# Minibinder designs against a bacterial AbiEii/AbiGii toxin family nucleotidyl transferase

Target sequence: MDRRQIDRFFKILGAEFNKEAEIILTGAAAGHIMGSKRPSMDIDFAIKLKKAGKPGWEELESAIRKAIAETGIQVNYAEDIDKWGMITLLDYENNTKFYKKYGNLTLRVLSPAFWSIGKVTRFLDPDIKDMIQVFRKTKLSPIKLAKVWGRALRESPRSMVLTRFRRQVESFFDSYGKRIWGSSFNSTKAIRQFHKSADIEK

Starting binder, 71 residues: SSDERAFESVAEELLEAARSPDPREALQKVARKFKALSPNLSPPLRSRIFYLITFYFRGLGRDFRFRGFRR

In silico complex, binder last:
Amino acid sequence: MDRRQIDRFFKILGAEFNKEAEIILTGAAAGHIMGSKRPSMDIDFAIKLKKAGKPGWEELESAIRKAIAETGIQVNYAEDIDKWGMITLLDYENNTKFYKKYGNLTLRVLSPAFWSIGKVTRFLDPDIKDMIQVFRKTKLSPIKLAKVWGRALRESPRSMVLTRFRRQVESFFDSYGKRIWGSSFNSTKAIRQFHKSADIEK
Amino acid sequence: SSDERAFESVAEELLEAARSPDPREALQKVARKFKALSPNLSPPLRSRIFYLITFYFRGLGRDFRFRGFRR
Repeated sequence: MDRRQIDRFFKILGAEFNKEAEIILTGAAAGHIMGSKRPSMDIDFAIKLKKAGKPGWEELESAIRKAIAETGIQVNYAEDIDKWGMITLLDYENNTKFYKKYGNLTLRVLSPAFWSIGKVTRFLDPDIKDMIQVFRKTKLSPIKLAKVWGRALRESPRSMVLTRFRRQVESFFDSYGKRIWGSSFNSTKAIRQFHKSADIEK
Repeated sequence: SSDERAFESVAEELLEAARSPDPREALQKVARKFKALSPNLSPPLRSRIFYLITFYFRGLGRDFRFRGFRR
């Protein structure tokens, strides 16, 4: 699925759903918009209704089913995507960039740093490739990234997933940082900032 | 809560499955276990676990589908 198919889905959804909503794209579709070359397989998003109770949510879900049926594009959505993983996306709603508007739908994309939290958690070869491409394209500061990843570690409940996340962050900076940020990149400095932001350098 | 403990358990199983010697087979086992348990889970928990399983399958370049599964 390319950008045109992503846009087609939301164009149809915007025509089917006539209430104000904010959409925050994440996952592979957001990565593709931000510069990953890998095609997405479905669309992942948070959706926030401005003036909706239970009837508004039911109307939204009906419109989503129609957009799925018309496009053949599968989606995963929730009102709050912070609940989708063990590593928190605390304050993710304030860390987005405007993408497009379709009717009353305002589409935003999760920032590269917040978007990457799920990728670091899974840390498979396609995730690493996606992160390298997006971080190079968006020119995300490694220190800003270290702060976001550190805060996410600090604010998440303790688990084996959390322990692995820490090790995967450290490995990512050591193994891939110079590929992204050039020969001047200092992985020790980035890891130190990550530890400081995670409150684990005491 | 019991819901958070259940979610943690599935998340840990998925993490281990994805890094096992045969990750496709291991993820399929987790998915079959979840499908069997799904009717007994609260709707919010079921939705969270469904997304997480889908997330891990897509990491292997596969689209996850449960025949008969409902969101």

All structures and outcomes here are model predictions, and none has been tested experimentally.

## S47V

The S47V design's predicted binding falls far below that of the starting binder, which remains the incumbent. S47, in helix 3, has no steady target contact, yet with valine the model cannot place the binder reliably. A β-branched side chain may disturb this helix, but the contacts offer no explanation.

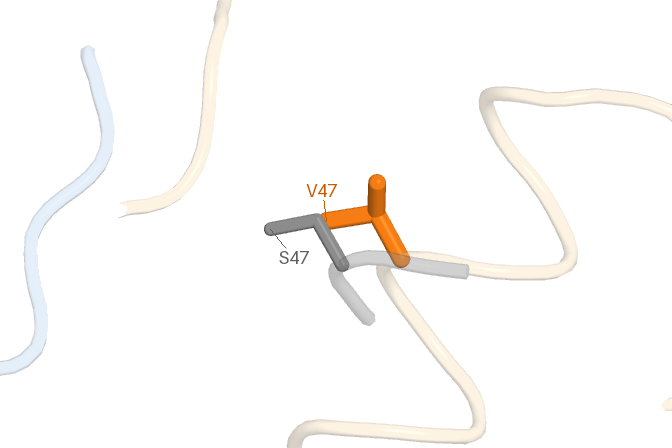
S47V, with no target residue close enough to draw; close-ups show old side chains in gray, new ones in orange and target residues in blue. Dashes in these pictures mark polar contacts in a single prediction; the discussion ignores those that don't recur across predictions.

## S2T

With S2T, the binder is predicted to hold the target more firmly, and this design becomes the incumbent. Neither residue makes steady contact from the start of helix 1, so any effect is probably indirect. Binder E12 gains a hydrogen bond to the backbone of target M160, while binder R71 loses its bonds to target V75 and N76.

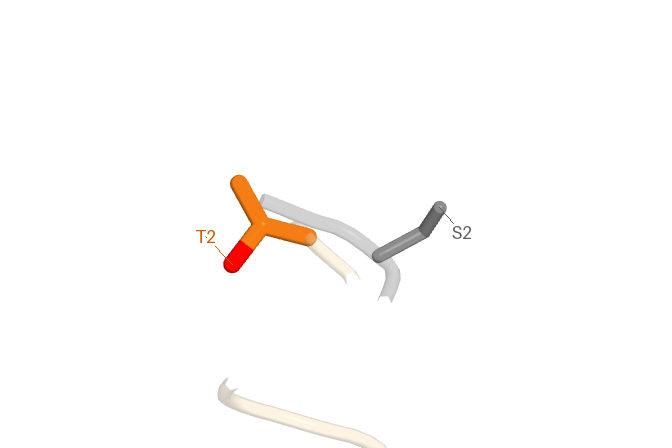
S2T, with no target residue within drawing range.

## Y51R and R71L

In the Y51R/R71L design, the predicted hold is much weaker, and both swaps are dropped. Y51, in helix 3, rests against target N76 and W84, while the terminal R71 only grazes target Y77. The new design has no dependable pose. Trading an aromatic ring for a charge beside tryptophan may be costly, but the swaps cannot be separated.

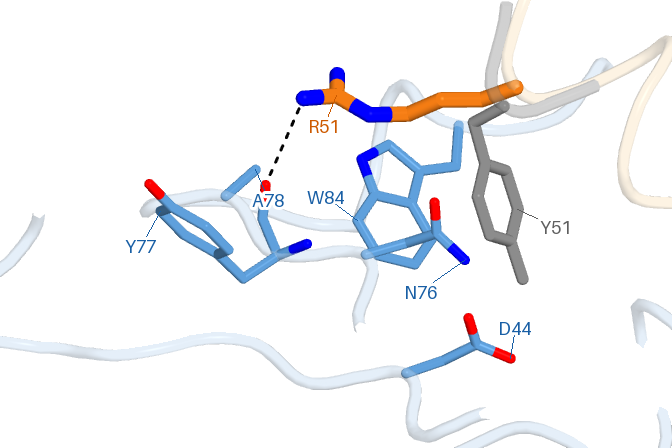
Y51R with target D44, N76, Y77, A78 and W84.

## L15H

L15H leaves predicted binding about level with the incumbent, which stays. L15, in helix 1, lies against target R164, and histidine keeps that contact while adding a hydrogen bond. Elsewhere, the bond to the backbone of target M160 passes from binder E12 to E8. Binder R19 moves away from the like charge of target R164 but loses its bond to target Q168. These gains and losses may cancel.

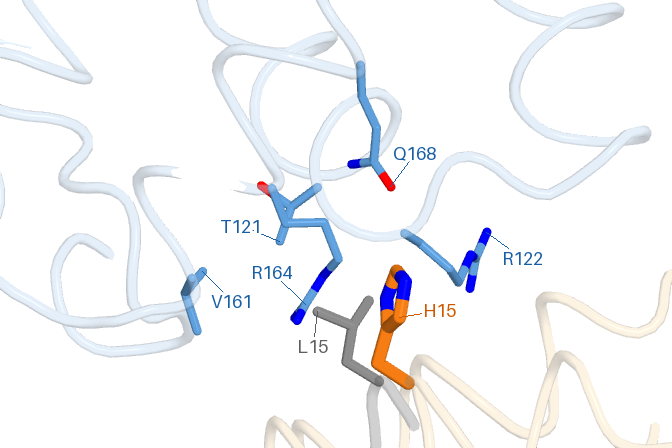
L15H with target T121, R122, V161, R164 and Q168.

## L15H and L60V

Carrying L15H and L60V, the binder improves in predicted binding and becomes the incumbent. The changes seen with L15H alone recur. In addition, binder E12 forms a salt bridge with target R164, and binder R19 settles against target L124. L60V is the only difference from the previous design, yet both leucine and valine merely brush target L124 from helix 3. It may help by letting its neighbors shift.

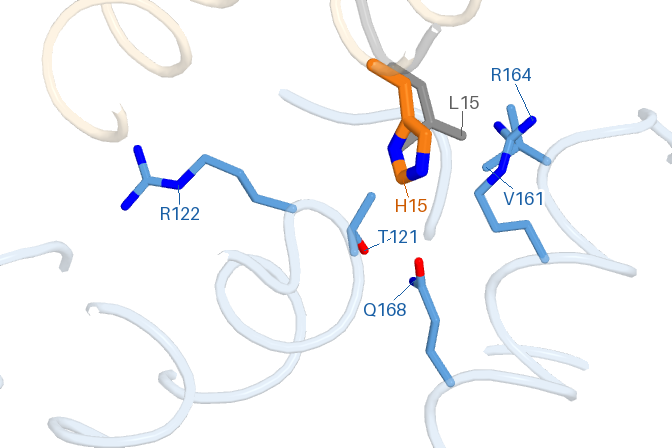
L15H beside target T121, R122, V161, R164 and Q168.

## F7L, E16D and Y51N

Together, F7L, E16D and Y51N weaken predicted binding and are not kept. In helix 1, F7 covers target G85 and M86, whereas leucine reaches only M86. N51 still meets target W84 but loses N76, and position 16 has no steady contact either way. Binder L52 picks up target M86, while binder E8 and R48 lose packing on target M86 and K83, respectively. Smaller side chains may cover this patch less well.

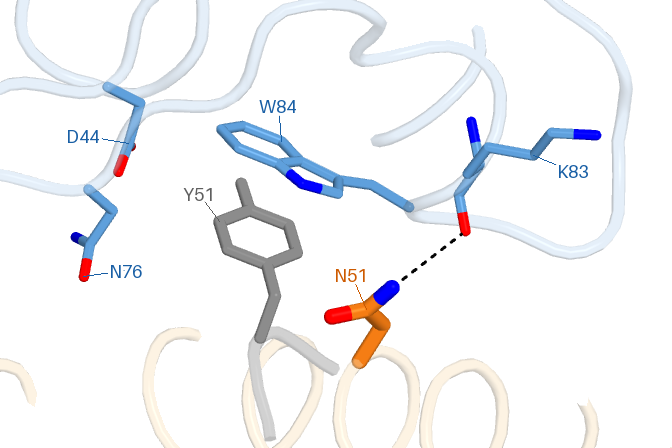
Y51N with target D44, N76, K83 and W84.

## R5E, F7L and A36E

The R5E/F7L/A36E design underperforms the incumbent in predicted binding and is set aside. Position 5 in helix 1 and position 36 in helix 2 make no steady contact before or after. L7 again misses target G85, and binder Y51 slips off target N76. F7L is a plausible cause, though the added negative charge could also matter.

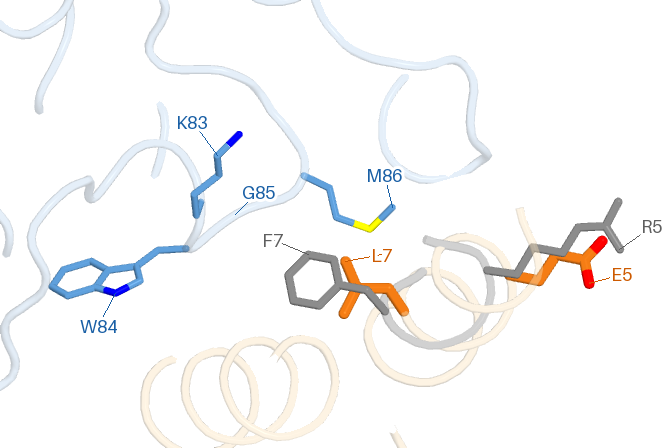
F7L and R5E with target K83, W84, G85 and M86.

## Y51N

With Y51N alone, the binder is expected to hold the target far less firmly, so the incumbent stands. Asparagine keeps target W84 but loses N76, and binder L52 replaces E8 against target M86. The tyrosine ring seems to matter in this sequence. However, the drop was smaller when F7L and E16D came with this swap, suggesting that its cost depends on context.

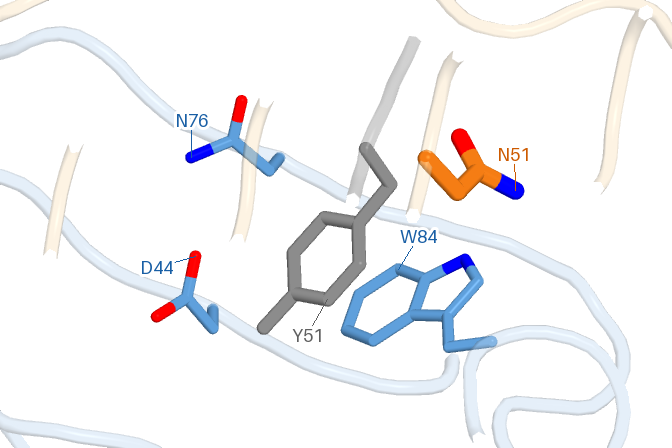
Y51N beside target D44, N76 and W84.

## F55N

In the F55N design, the modelled hold is weaker, and the swap is discarded. F55, in helix 3, lies across target G118 and R122, and its backbone hydrogen-bonds to R122. Asparagine preserves that bond and adds another to R122, but gives up the packing. A polar contact apparently cannot replace a broad ring against glycine and the arginine side chain.

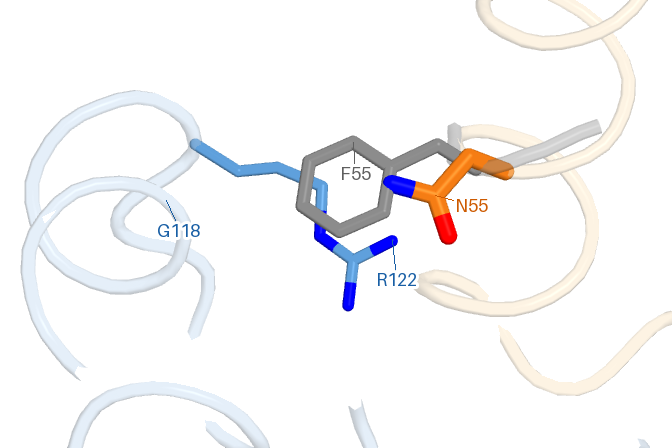
F55N with target G118 and R122.

## R19H

With R19H, computed binding improves, making this design the incumbent. R19, in helix 1, bonds to the backbones of target R122 and F123 and leans on L124. Histidine gives up only the F123 bond, and binder H15 gains one to the backbone of target T121. The shorter side chain may let the helix sit more comfortably.

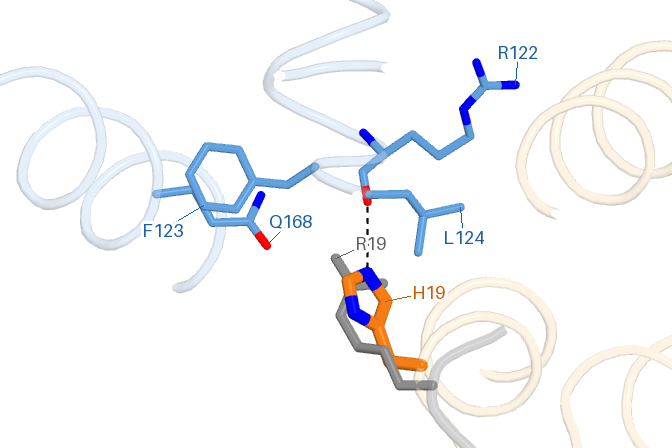
R19H with target R122, F123, L124 and Q168.

## D63S and R71Q

Carrying D63S and R71Q, the binder is essentially unchanged in predicted binding, and neither swap is kept. D63, in the C-terminal loop, rests on target M41 near the like charge of D42. Serine removes that repulsion but also most of the packing, perhaps an even trade. Position 71 skims target N76 either way, and binder R65 gains a hydrogen bond to target Q74.

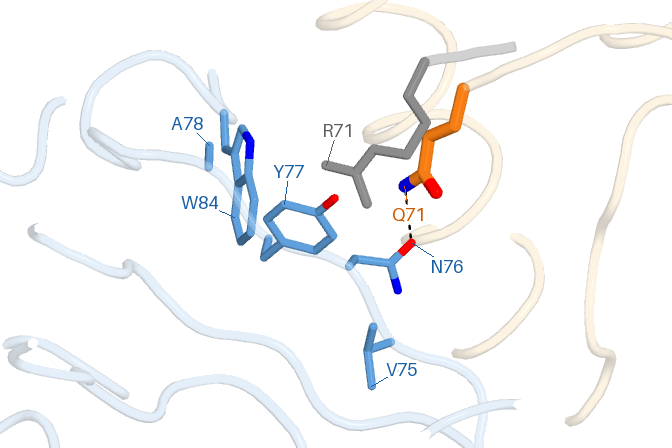
R71Q with target V75, N76, Y77, A78 and W84.

## H19R and D63R

H19R with D63R leaves predicted binding much as it is, so the incumbent stays. R19 recovers its bond to the backbone of target F123, while binder H15 loses those to target T121 and Q168. R63 packs against target M41, bonds to its backbone and removes the like charge near D42. Since H19R undoes an earlier gain, D63R may be compensating, though it is not tried alone.

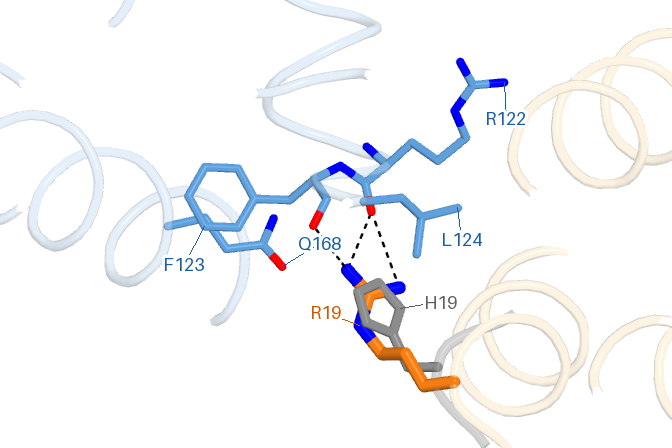
H19R with target R122, F123, L124 and Q168.

## P39K

The P39K design's predicted binding parallels the incumbent's, and the swap is not adopted. Neither proline nor lysine makes steady target contact from this helix 2 position, which may be why so different a side chain is tolerated.

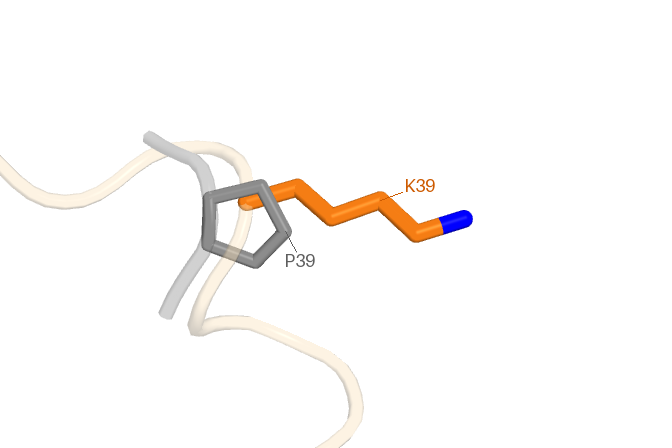
P39K, with no target residue near enough to show.

## A11Y, E12Y and R58T

With A11Y, E12Y and R58T, the binder is predicted to hold the target much less firmly, and all three are dropped. In helix 1, A11 hardly reaches target M86, whereas tyrosine packs against M86, T121 and V161. Y12 loses glutamate's packing on target V161 and its salt bridge to R164. In helix 3, T58 bonds to target R122 but forfeits arginine's salt bridges to D42 and D44. The lost charge pairs may outweigh the new packing, though no swap is isolated.

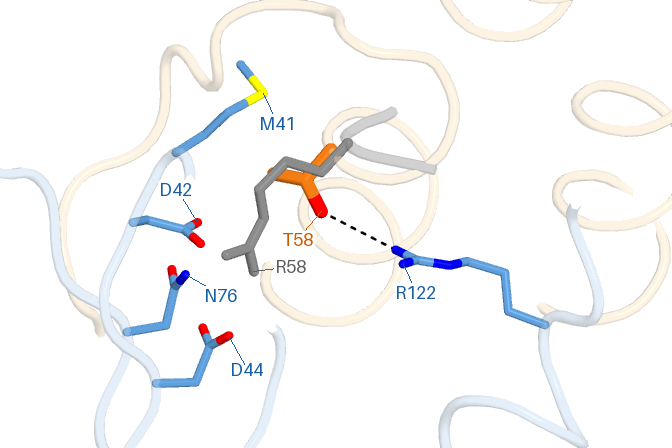
R58T with target M41, D42, D44, N76 and R122.

## E12M, Y56R and R71K

In the E12M/Y56R/R71K design, the computed hold is far weaker, and the incumbent remains. Before the swaps, E12 pairs with target R164, Y56 in helix 3 lies against target R122, and R71 is peripheral. Afterwards, no trustworthy pose emerges. Placing arginine next to target R122 could cause repulsion, but that is only an inference.

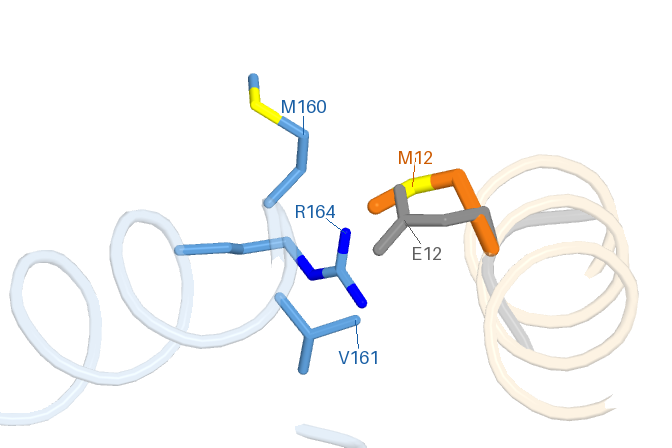
E12M laid onto the earlier design's pose, with target M160, V161 and R164.

## A6I, E12M and Y51N

With A6I, E12M and Y51N, predicted binding improves, and this design becomes the incumbent. M12 gives up the salt bridge to target R164 but packs against M160 as well as V161, a nonpolar patch that suits methionine. Position 6, in helix 1, has no steady contact either way, and N51 only grazes target W84. Binder H15 trades its bond to target T121 for packing on R122, and binder R48 trades packing on target K83 for a bond to the G85 backbone.

No single swap can take the credit. Still, the result suggests that E12M alone did not cause the previous drop, and that Y51N, costly by itself earlier, is tolerated in this company.

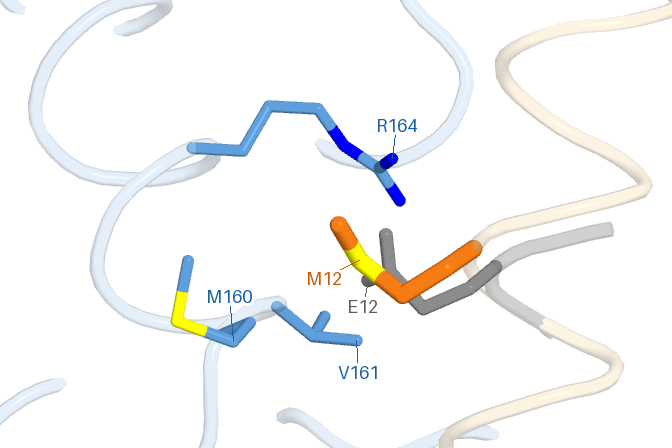
E12M with target M160, V161 and R164.

## E8P and A11D

Carrying E8P and A11D, the binder is about unchanged in predicted binding, and neither swap is kept. In helix 1, P8 retains target S159 and adds M86, but loses glutamate's bond to the M160 backbone. Where alanine made little contact, D11 packs against target V161 and forms a salt bridge with R164. Binder Y56 gains a bond to target R164, while binder H15 switches its bond from R164 to the R122 backbone. The exchanges appear to balance.

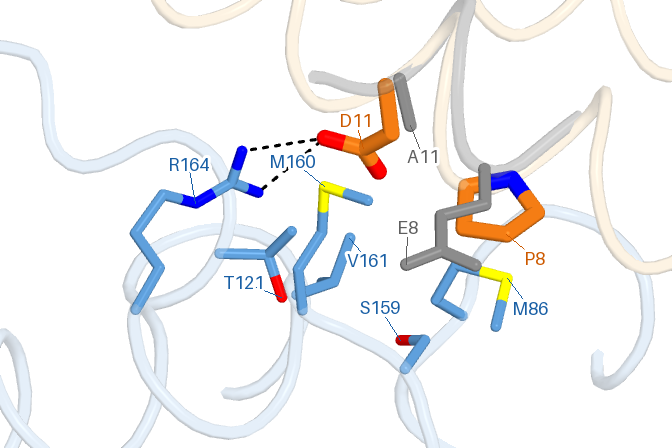
E8P and A11D with target M86, T121, S159, M160, V161 and R164.

## The resulting binder

The best design overall carries S2T, A6I, E12M, L15H, R19H, Y51N and L60V. Its predicted binding is far better than the starting binder's, and its interface is modelled with confidence.

Final sequence: STDERIFESVAMELHEAAHSPDPREALQKVARKFKALSPNLSPPLRSRIFNLITFYFRGVGRDFRFRGFRR

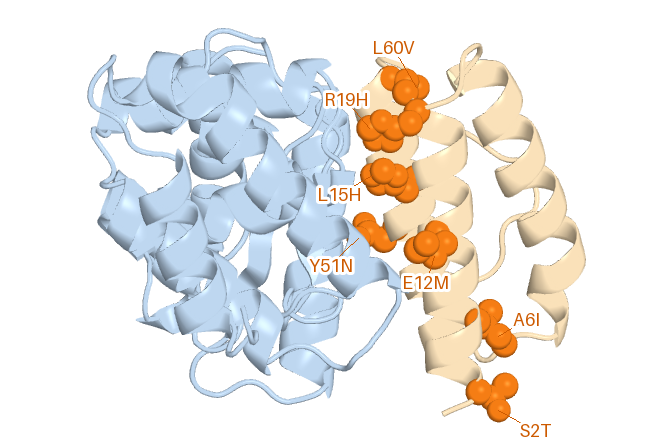
The whole final complex, with the target in pale blue, the binder in pale orange and side chains that differ from the start as orange spheres.

## What this target wants

The predictions favor an interface carried by binder helices 1 and 3. On helix 1, they favor aromatic F7 over target G85 and M86, and accommodate nonpolar M12 against target M160 and V161. Histidines supply both packing and hydrogen bonds, H15 around target R122, R164 and Q168, and H19 along target R122 to L124.

On helix 3, the favored designs keep aromatic F55 and Y56 against target R122, positive R58 against target D42 and D44, and R48 bonded to the backbone of target K83 and G85. Only F55 among these is probed alone. Binder positions 39, 63 and 71 appear more permissive.

The predictions argue against valine at binder position 47 and asparagine at 55. Less directly, they disfavor shrinking F7, removing R58, or placing arginine at 51 or 56. Replacing Y51 is risky, since asparagine there appears in an improved design only alongside A6I and E12M, with H19 already in place.